# Fitting a helical minibinder to a phosphohistidine phosphatase

A pocket suited to phosphate poses an awkward chemical problem: a binder must satisfy a cluster of positive charges that water already solvates well, while also fitting the uneven loops around it. The target here was a phosphohistidine phosphatase from Micromonosporaceae, and the binder was a helical protein of 64 residues. All structures were computed, and every effect described rests on a prediction about the interface, with nothing measured.

Target sequence: MTLRTLILLRHAKAETPGEVPDFDRSLTERGTSDADAAGAWLVDERLHPDLVICSPAKRTRQTWQAASVALAQGDRAHGAPEVHYADQLYYGGRTEVFDLLHAVPETTRTILLVGHNPTVSEVSALLIPDDQWDGLAVELKTAGLAVHTSEAPWSEAQPKGMRLSRRHTARG

Starting binder: MSEEEKRLLREFGEVLAKVINQARDVYEKEGPEAFKWYFFQFLSQIEDTVSLYEIKLEEARARQ

Predicted structure:
């Protein structure tokens, strides 16, 4: 049986909205430090993405870029992940996330998905099976991670179908 | 509520107003289809603002 792992990562702290076009908002220095810490945490937990699906917004790209440094240094044996920038993570919601998962090659073991709230938090909550659900909605903070696992194919990813194994808020 | 908390709530409101004004401007200048196209981006900006000010308020309260 093949275990499949989905890691949801909300981008780290970005500049205050309202000053520049939203697509172009950058991480703050604090956000970059937290994104570095997210990468270090992935290494410490032995979470090795073979596919990254990242929103094309600057703040999500910068979050991935910062995290990737720690992954490259700490995970030399696993090679670099394939990285896809998906407009659907910036312009879409929960439905678009499931559509993306359904298109992932079935040989993929571990996905890191770098996106935005509310969508990434909603997807994490939706994935939790009834026997794990404790009645509380959990929202990912900036640089927050939720790790979900399933033995089902990516084409069958659906609500209640991936167990929550770990949750973490990265702070550097 | 402390003076720092009151200031942070005012700042929160000002940032939200900028986001709402941008959304209104898109609707007025580019029309409802453009607004619909950017809808999730406006939601993410609101969520980012809430997250930012939750942290700031928690820190201010911890100093009291």
């Amino acid at each position: 049986m093949t275990l499949r792992t989905l890691i949801l990562l909300r981008h780290a702290k970005a500049e205050t909205p309202g000053e520049v076009p939203d697509f172009d908002r950058s991480l703050t220095e604090r956000g970059t430090s937290d994104a570095d810490a997210a990468g270090a945490w992935l290494v410490d937990e032995r979470l090795h993405p073979d596919l990254v699906i990242c929103s094309p917004a600057k703040r999500t790209r910068q979050t991935w870029q910062a995290a990737s440094v720690a992954l490259a240094q700490g995970d030399r044996a696993h090679g670099a992940p394939e990285v896809h920038y998906a407009d659907q993570l910036y312009y879409g919601g929960r439905t678009e996330v499931f559509d993306l998962l359904h298109a992932v090659p079935e040989t993929t073991r571990t996905i890191l998905l770098v996106g935005h709230n509310p969508t990434v938090s909603e997807v994490s909550a939706l994935l939790i099976p009834d026997d794990q659900w404790d009645g509380l909605a959990v929202e990912l903070k900036t640089a927050g991670l939720a790790v979900h696992t399933s033995e089902a194919p990516w084409s069958e990813a659906q609500p209640k179908g991936m167990r929550l194994s770990r949750r973490h808020t990265a702070r550097g | 509520m402390s003076e720092e908390e009151k200031r942070l709530l005012r700042e929160f409101g000002e940032v939200l107003a900028k986001v709402i004004n941008q959304a209104r401007d898109v609707y007025e200048k580019e029309g409802p289809e453009a607004f619909k196209w950017y809808f999730f981006q406006f939601l993410s900006q609101i969520e980012d603002t809430v997250s930012l000010y939750e942290i700031k308020l928690e820190e201010a309260r911890a100093r009291q």

In the starting model, the binder's second helix lay across the pocket, where its Asp48 formed salt bridges with target Arg10, Arg25 and Arg59 and a hydrogen bond to target His11. Each mutant was made from the best design so far, called the baseline, and only improvements were carried forward.

## The rim of the pocket

The first mutant had serine in place of Phe40, a second-helix residue whose ring rested on target Tyr91, Gly92 and Gly93. Relative to the starting baseline, this sharply lowered predicted affinity. The mutant could not be placed reliably on the target. Glycines leave their backbone exposed for a flat ring to cover, and serine was probably too small to do so.

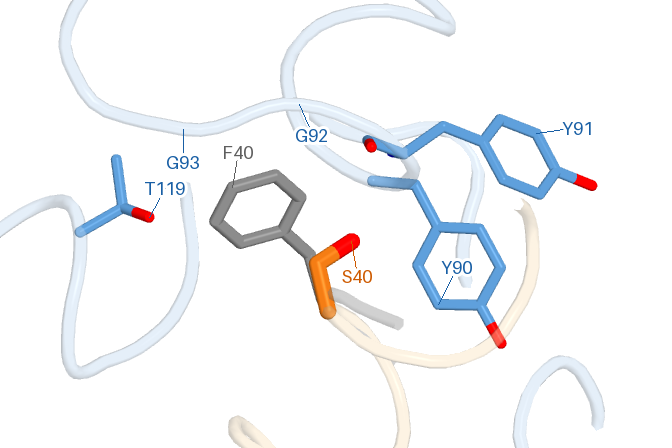
Serine in place of Phe40, overlaid on the earlier design's pose near target Tyr91, Gly92 and Gly93, with the old side chain gray, the new one orange and target residues blue. The close-ups each come from a single predicted structure, whose polar contacts are dashed; the discussion ignores those that don't recur across predictions.

Farther along that helix came glutamate in place of Ile55, which had only grazed target Arg171. The affinity prediction was a large improvement over the baseline. Glu55 formed a salt bridge with target Lys13, suggesting that an acid suited this basic edge better than a hydrocarbon did. The mutation joined the baseline.

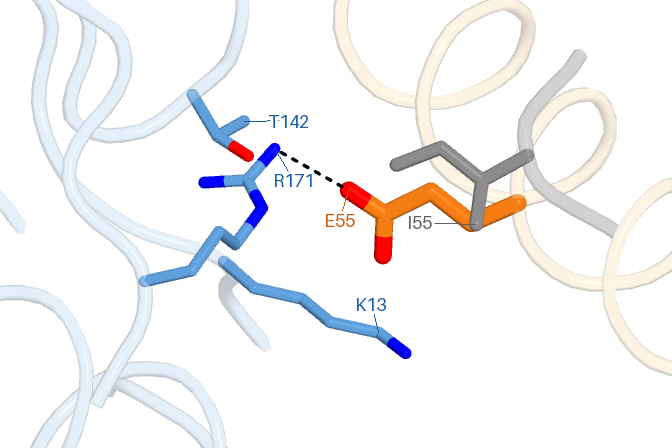
Glutamate in place of Ile55, with target Lys13, Thr142 and Arg171.

The next mutant combined isoleucine in place of Lys18, on the first helix, with arginine in place of Glu55. The old residues had formed salt bridges with target Glu19 and Lys13, respectively. In the model, the pair appeared to leave the binder far worse at binding, and no dependable arrangement emerged. Removing both charge pairs and setting a cation near target Lys13 could explain this, though neither mutation was tested alone.

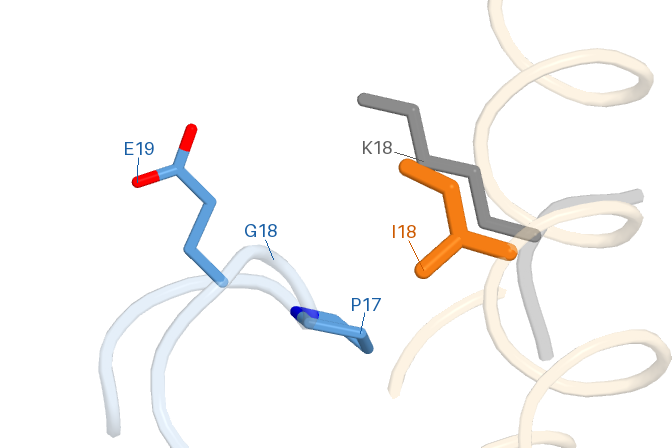
Isoleucine in place of Lys18, with target Pro17, Gly18 and Glu19.

Also on the first helix, leucine in place of Val15 enlarged a side chain that touched target Thr16 and Pro17. This was expected to weaken the complex. Leu15 retained only Thr16, and binder Leu52 lost its own contact with that threonine, so the extra length may have disturbed the fit along this loop.

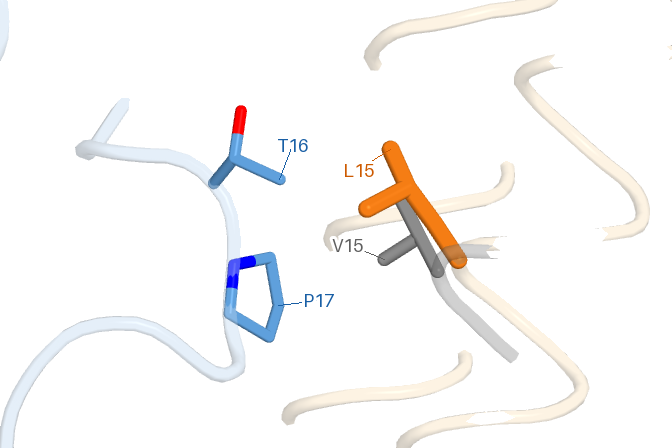
Leucine in place of Val15, with target Thr16 and Pro17.

## Along the second helix

Tyrosine in place of Leu43 was paired with arginine in place of Glu47. Leu43 had leaned on target Pro118. Glu47 had made a backbone hydrogen bond to target Arg10 and touched target Asn117 and Pro118, close to the like charge of target Glu139. One would expect this mutant to bind far more weakly than the baseline. Its position on the target was uncertain; crowding near Pro118 or repulsion from Arg10 were plausible causes, but could not be separated.

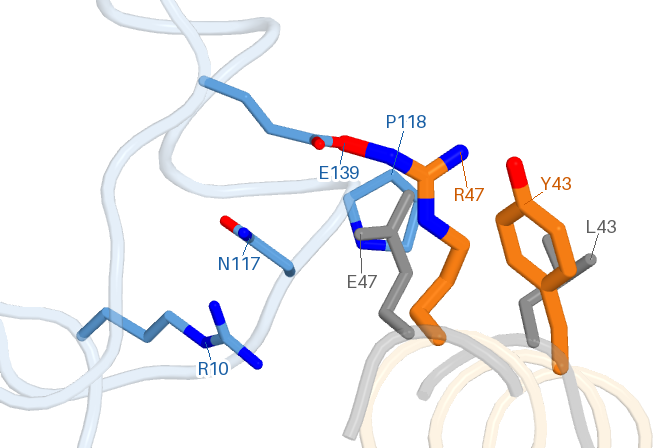
Tyrosine in place of Leu43 and arginine in place of Glu47, with target Arg10, Asn117, Pro118 and Glu139.

Histidine in place of Trp37 changed a ring that lay against target Tyr91. It raised predicted affinity above the baseline and was kept. The smaller, more polar His37 touched the same tyrosine, so the contacts did not explain the gain.

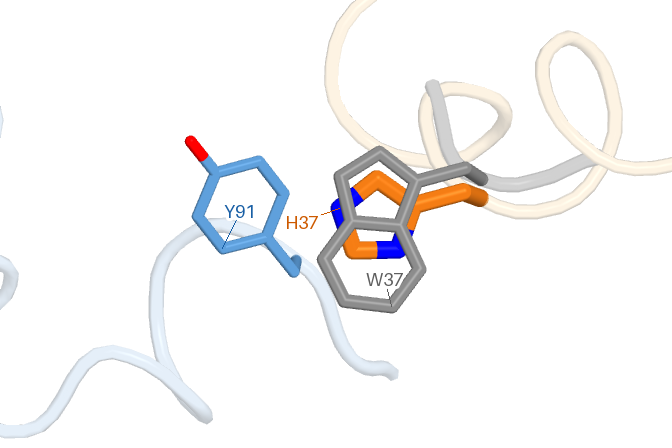
Histidine in place of Trp37, with target Tyr91.

Near the helix's end, aspartate in place of Glu59 shortened an acid that merely brushed target Arg30. Predicted affinity showed no real departure from the baseline, and Glu59 stayed. Asp59 made no persistent contact, consistent with a peripheral position.

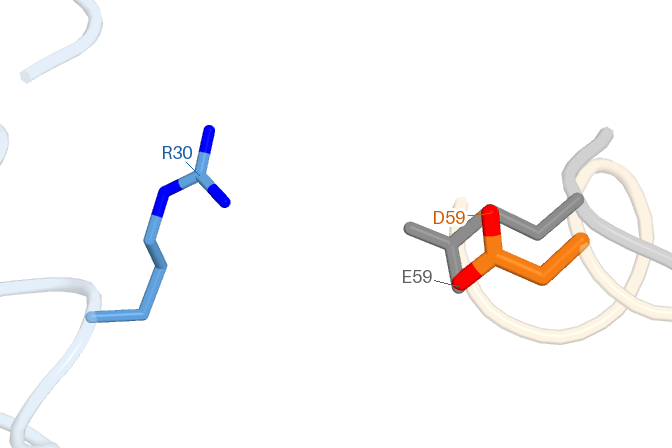
Aspartate in place of Glu59, with target Arg30.

## The target loop around Lys13 and Pro17

Another mutant carried isoleucine in place of Thr49 and tyrosine in place of Leu52. Thr49 had scarcely reached target Pro17, while Leu52 had nestled against target Lys13 and Thr16. The modelled binder appeared worse at binding. Ile49 now met Pro17 and Tyr52 kept only Thr16, while binder Val15 lost target Thr16 and Pro17, and binder Lys18 lost target Gly18. Added bulk at either position may have eased the first helix away from the loop.

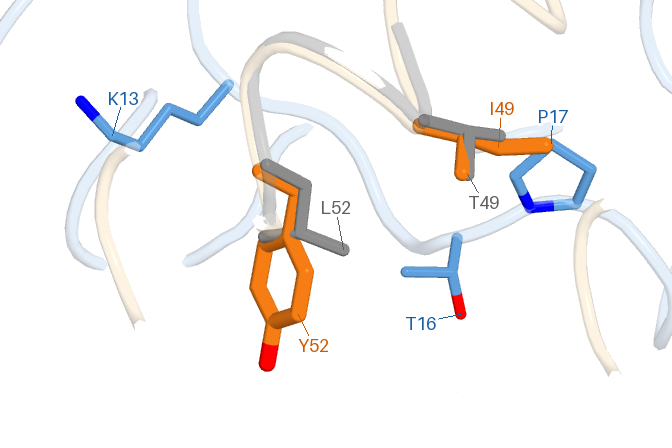
Isoleucine in place of Thr49 and tyrosine in place of Leu52, with target Lys13, Thr16 and Pro17.

Tyrosine in place of Gln45 put a ring where glutamine had fitted against target Pro17 and Asp22. The mutation was expected to weaken the complex greatly. Tyr45 kept Pro17 and hydrogen-bonded to the backbone of target Gly18, but left Asp22. Binder Lys18 also lost its Gly18 contact and its salt bridge to target Glu19. The new hydrogen bond apparently could not repay those losses.

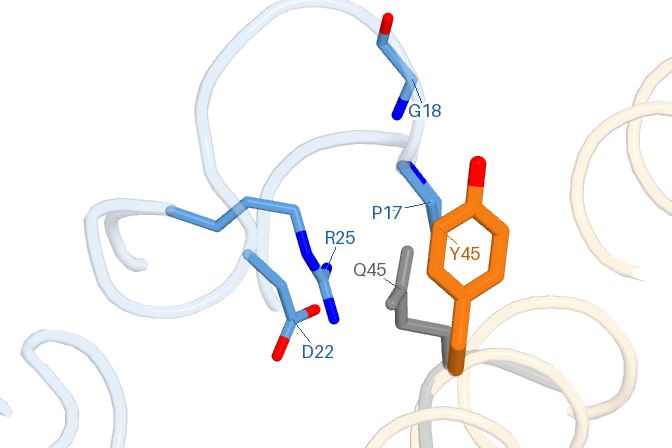
Tyrosine in place of Gln45, with target Pro17, Gly18, Asp22 and Arg25.

Valine in place of Gln45 followed, together with glutamine in place of Tyr38, which had touched target Tyr91. One would expect weaker binding than the baseline from this pair. Val45 still met target Pro17 and Asp22, and Gln38 still met Tyr91, leaving both the cause and the responsible mutation unclear.

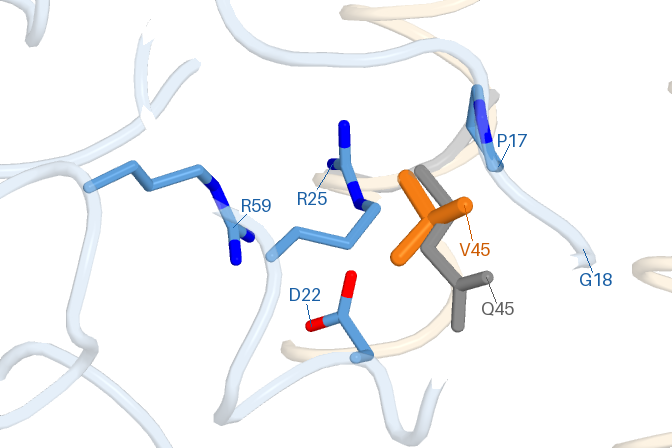
Valine in place of Gln45, with target Pro17, Asp22 and neighbouring residues.

Tyrosine in place of Glu55 replaced an acid that, in this baseline, bridged to target Lys13 and Arg171. It lowered predicted affinity. Tyr55 lay against target Lys13 and Arg30, and binder Lys18 lost touch with target Gly18. As with the original isoleucine, an uncharged side chain seemed a poor substitute for charge pairing.

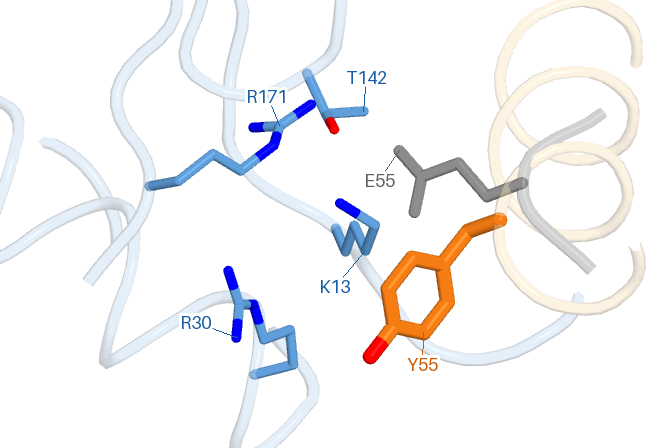
Tyrosine in place of Glu55, with target Lys13, Arg30, Thr142 and Arg171.

## Around target Arg10 and the tyrosine patch

Threonine in place of Val15 came with alanine in place of Glu47. Val15 had touched target Thr16 and Pro17, and Glu47 had contacted target Arg10, Asn117 and Pro118. Computed affinity stayed about level with the baseline, so neither was kept. Thr15, similar in shape to valine, preserved its contacts. Ala47 lost Pro118 but retained Asn117 and the backbone hydrogen bond to Arg10, hinting that the acid was dispensable.

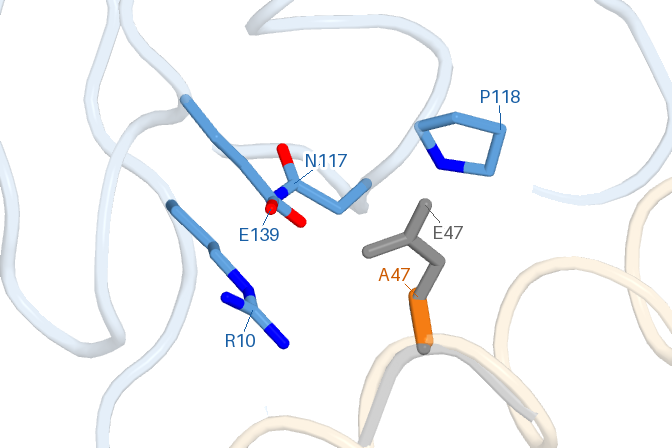
Alanine in place of Glu47, with target Arg10, Asn117, Pro118 and Glu139.

Aspartate in place of Glu47 then shortened that same side chain near target Glu139. In the model, the binder appeared no better or worse at binding, and the baseline stood. Asp47 gained a salt bridge to target Arg10 and a hydrogen bond to target Asn117, while binder Glu55 lost its bridge to target Arg171. Gains and losses may have cancelled.

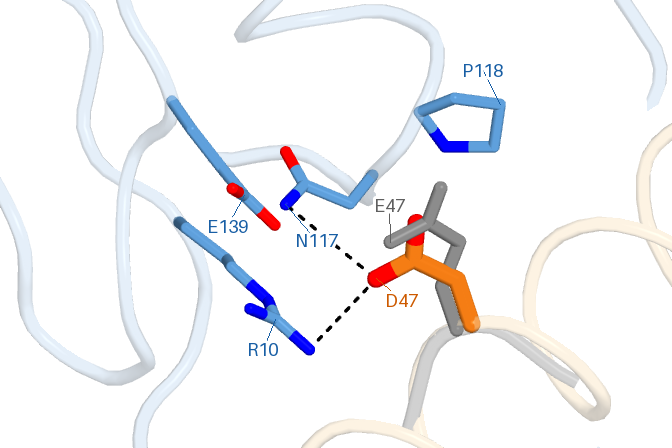
Aspartate in place of Glu47, with target Arg10, Asn117, Pro118 and Glu139.

Serine in place of Glu47 was combined with proline in place of Gln41, which had touched and hydrogen-bonded to target Tyr90. Together they were expected to strengthen the complex, and both entered the baseline. Pro41 sat against target Tyr90 and Tyr91, and Ser47 against target Asn117, although binder Glu55 lost its bridge to target Arg171. Proline often strains a helix, but its ring can pack well on aromatic faces. That packing, relief of repulsion from target Glu139, or both may have helped; neither mutation was isolated.

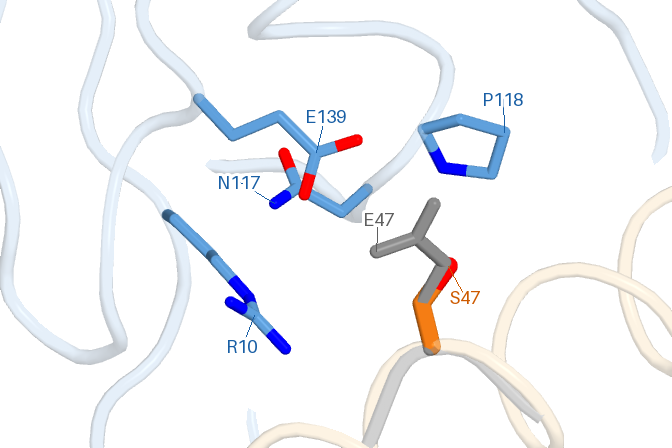
Serine in place of Glu47, with target Arg10, Asn117, Pro118 and Glu139.

Tyrosine in place of Ser51 enlarged a residue that hydrogen-bonded to target Arg10. One would expect this mutant to bind more weakly than the baseline. Tyr51 instead touched and hydrogen-bonded to target Glu139. Binder Val19 gained target Pro17, and binder Gln22 reached target Gly18 and the Val20 backbone. Meanwhile binder Val15 lost Pro17, and binder His37 and Tyr38 lost target Tyr91. Such distant changes suggested that the ring had tilted the whole binder.

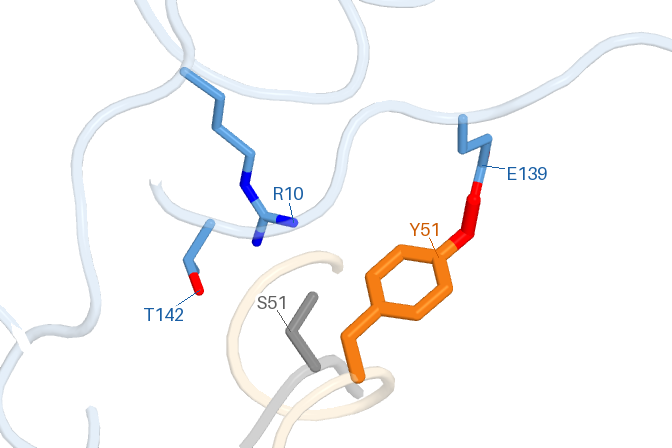
Tyrosine in place of Ser51, with target Arg10, Glu139 and Thr142.

Histidine in place of Phe40 changed the ring covering target Tyr91, Gly92 and Gly93. It held predicted affinity near the baseline, and Phe40 stayed. His40 covered the same residues. Set beside the serine result, this suggested that a flat ring mattered more than strong hydrophobicity.

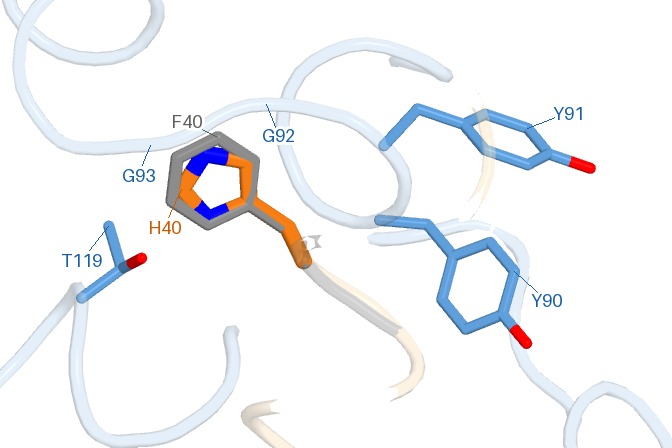
Histidine in place of Phe40, with target Tyr91, Gly92, Gly93 and neighbouring residues.

## The interface as a whole

The best design carried histidine in place of Trp37, proline in place of Gln41, serine in place of Glu47 and glutamate in place of Ile55. It was predicted to bind far better than the start, with a confidently modelled interface.

Final binder: MSEEEKRLLREFGEVLAKVINQARDVYEKEGPEAFKHYFFPFLSQISDTVSLYEEKLEEARARQ

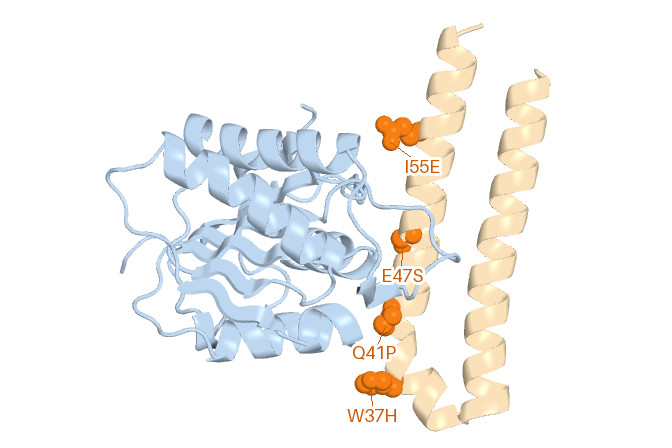
The final complex, with the target pale blue, the binder pale orange and side chains that differ from the start as orange spheres.

The predictions favored a binder with Asp48 in the target's arginine-rich pocket, flanked by Ser44 and Ser51 hydrogen-bonding to target Arg59 and Arg10. Asp48 and Ser44 were never varied, so their importance was inferred from contacts alone. Around this core, the preferred binder had an acid at 55 for target Lys13 and a flat ring at 40 over the target's glycines. Histidine at 37 suited the tyrosine patch, and proline at 41 was favored in combination with serine at 47, a position that also tolerated other small residues.

Along the target's Pro17 loop, the predictions favored keeping binder Val15, Lys18, Gln45 and Leu52, though Lys18 and Leu52 were changed only in double mutants. They disfavored shrinking position 40 to serine, removing the acid at 55 and adding bulk at 15, 45 or 51, where larger side chains cost contacts elsewhere. Arginine facing the target's basic residues also looked unfavorable, on the weaker evidence of paired mutations.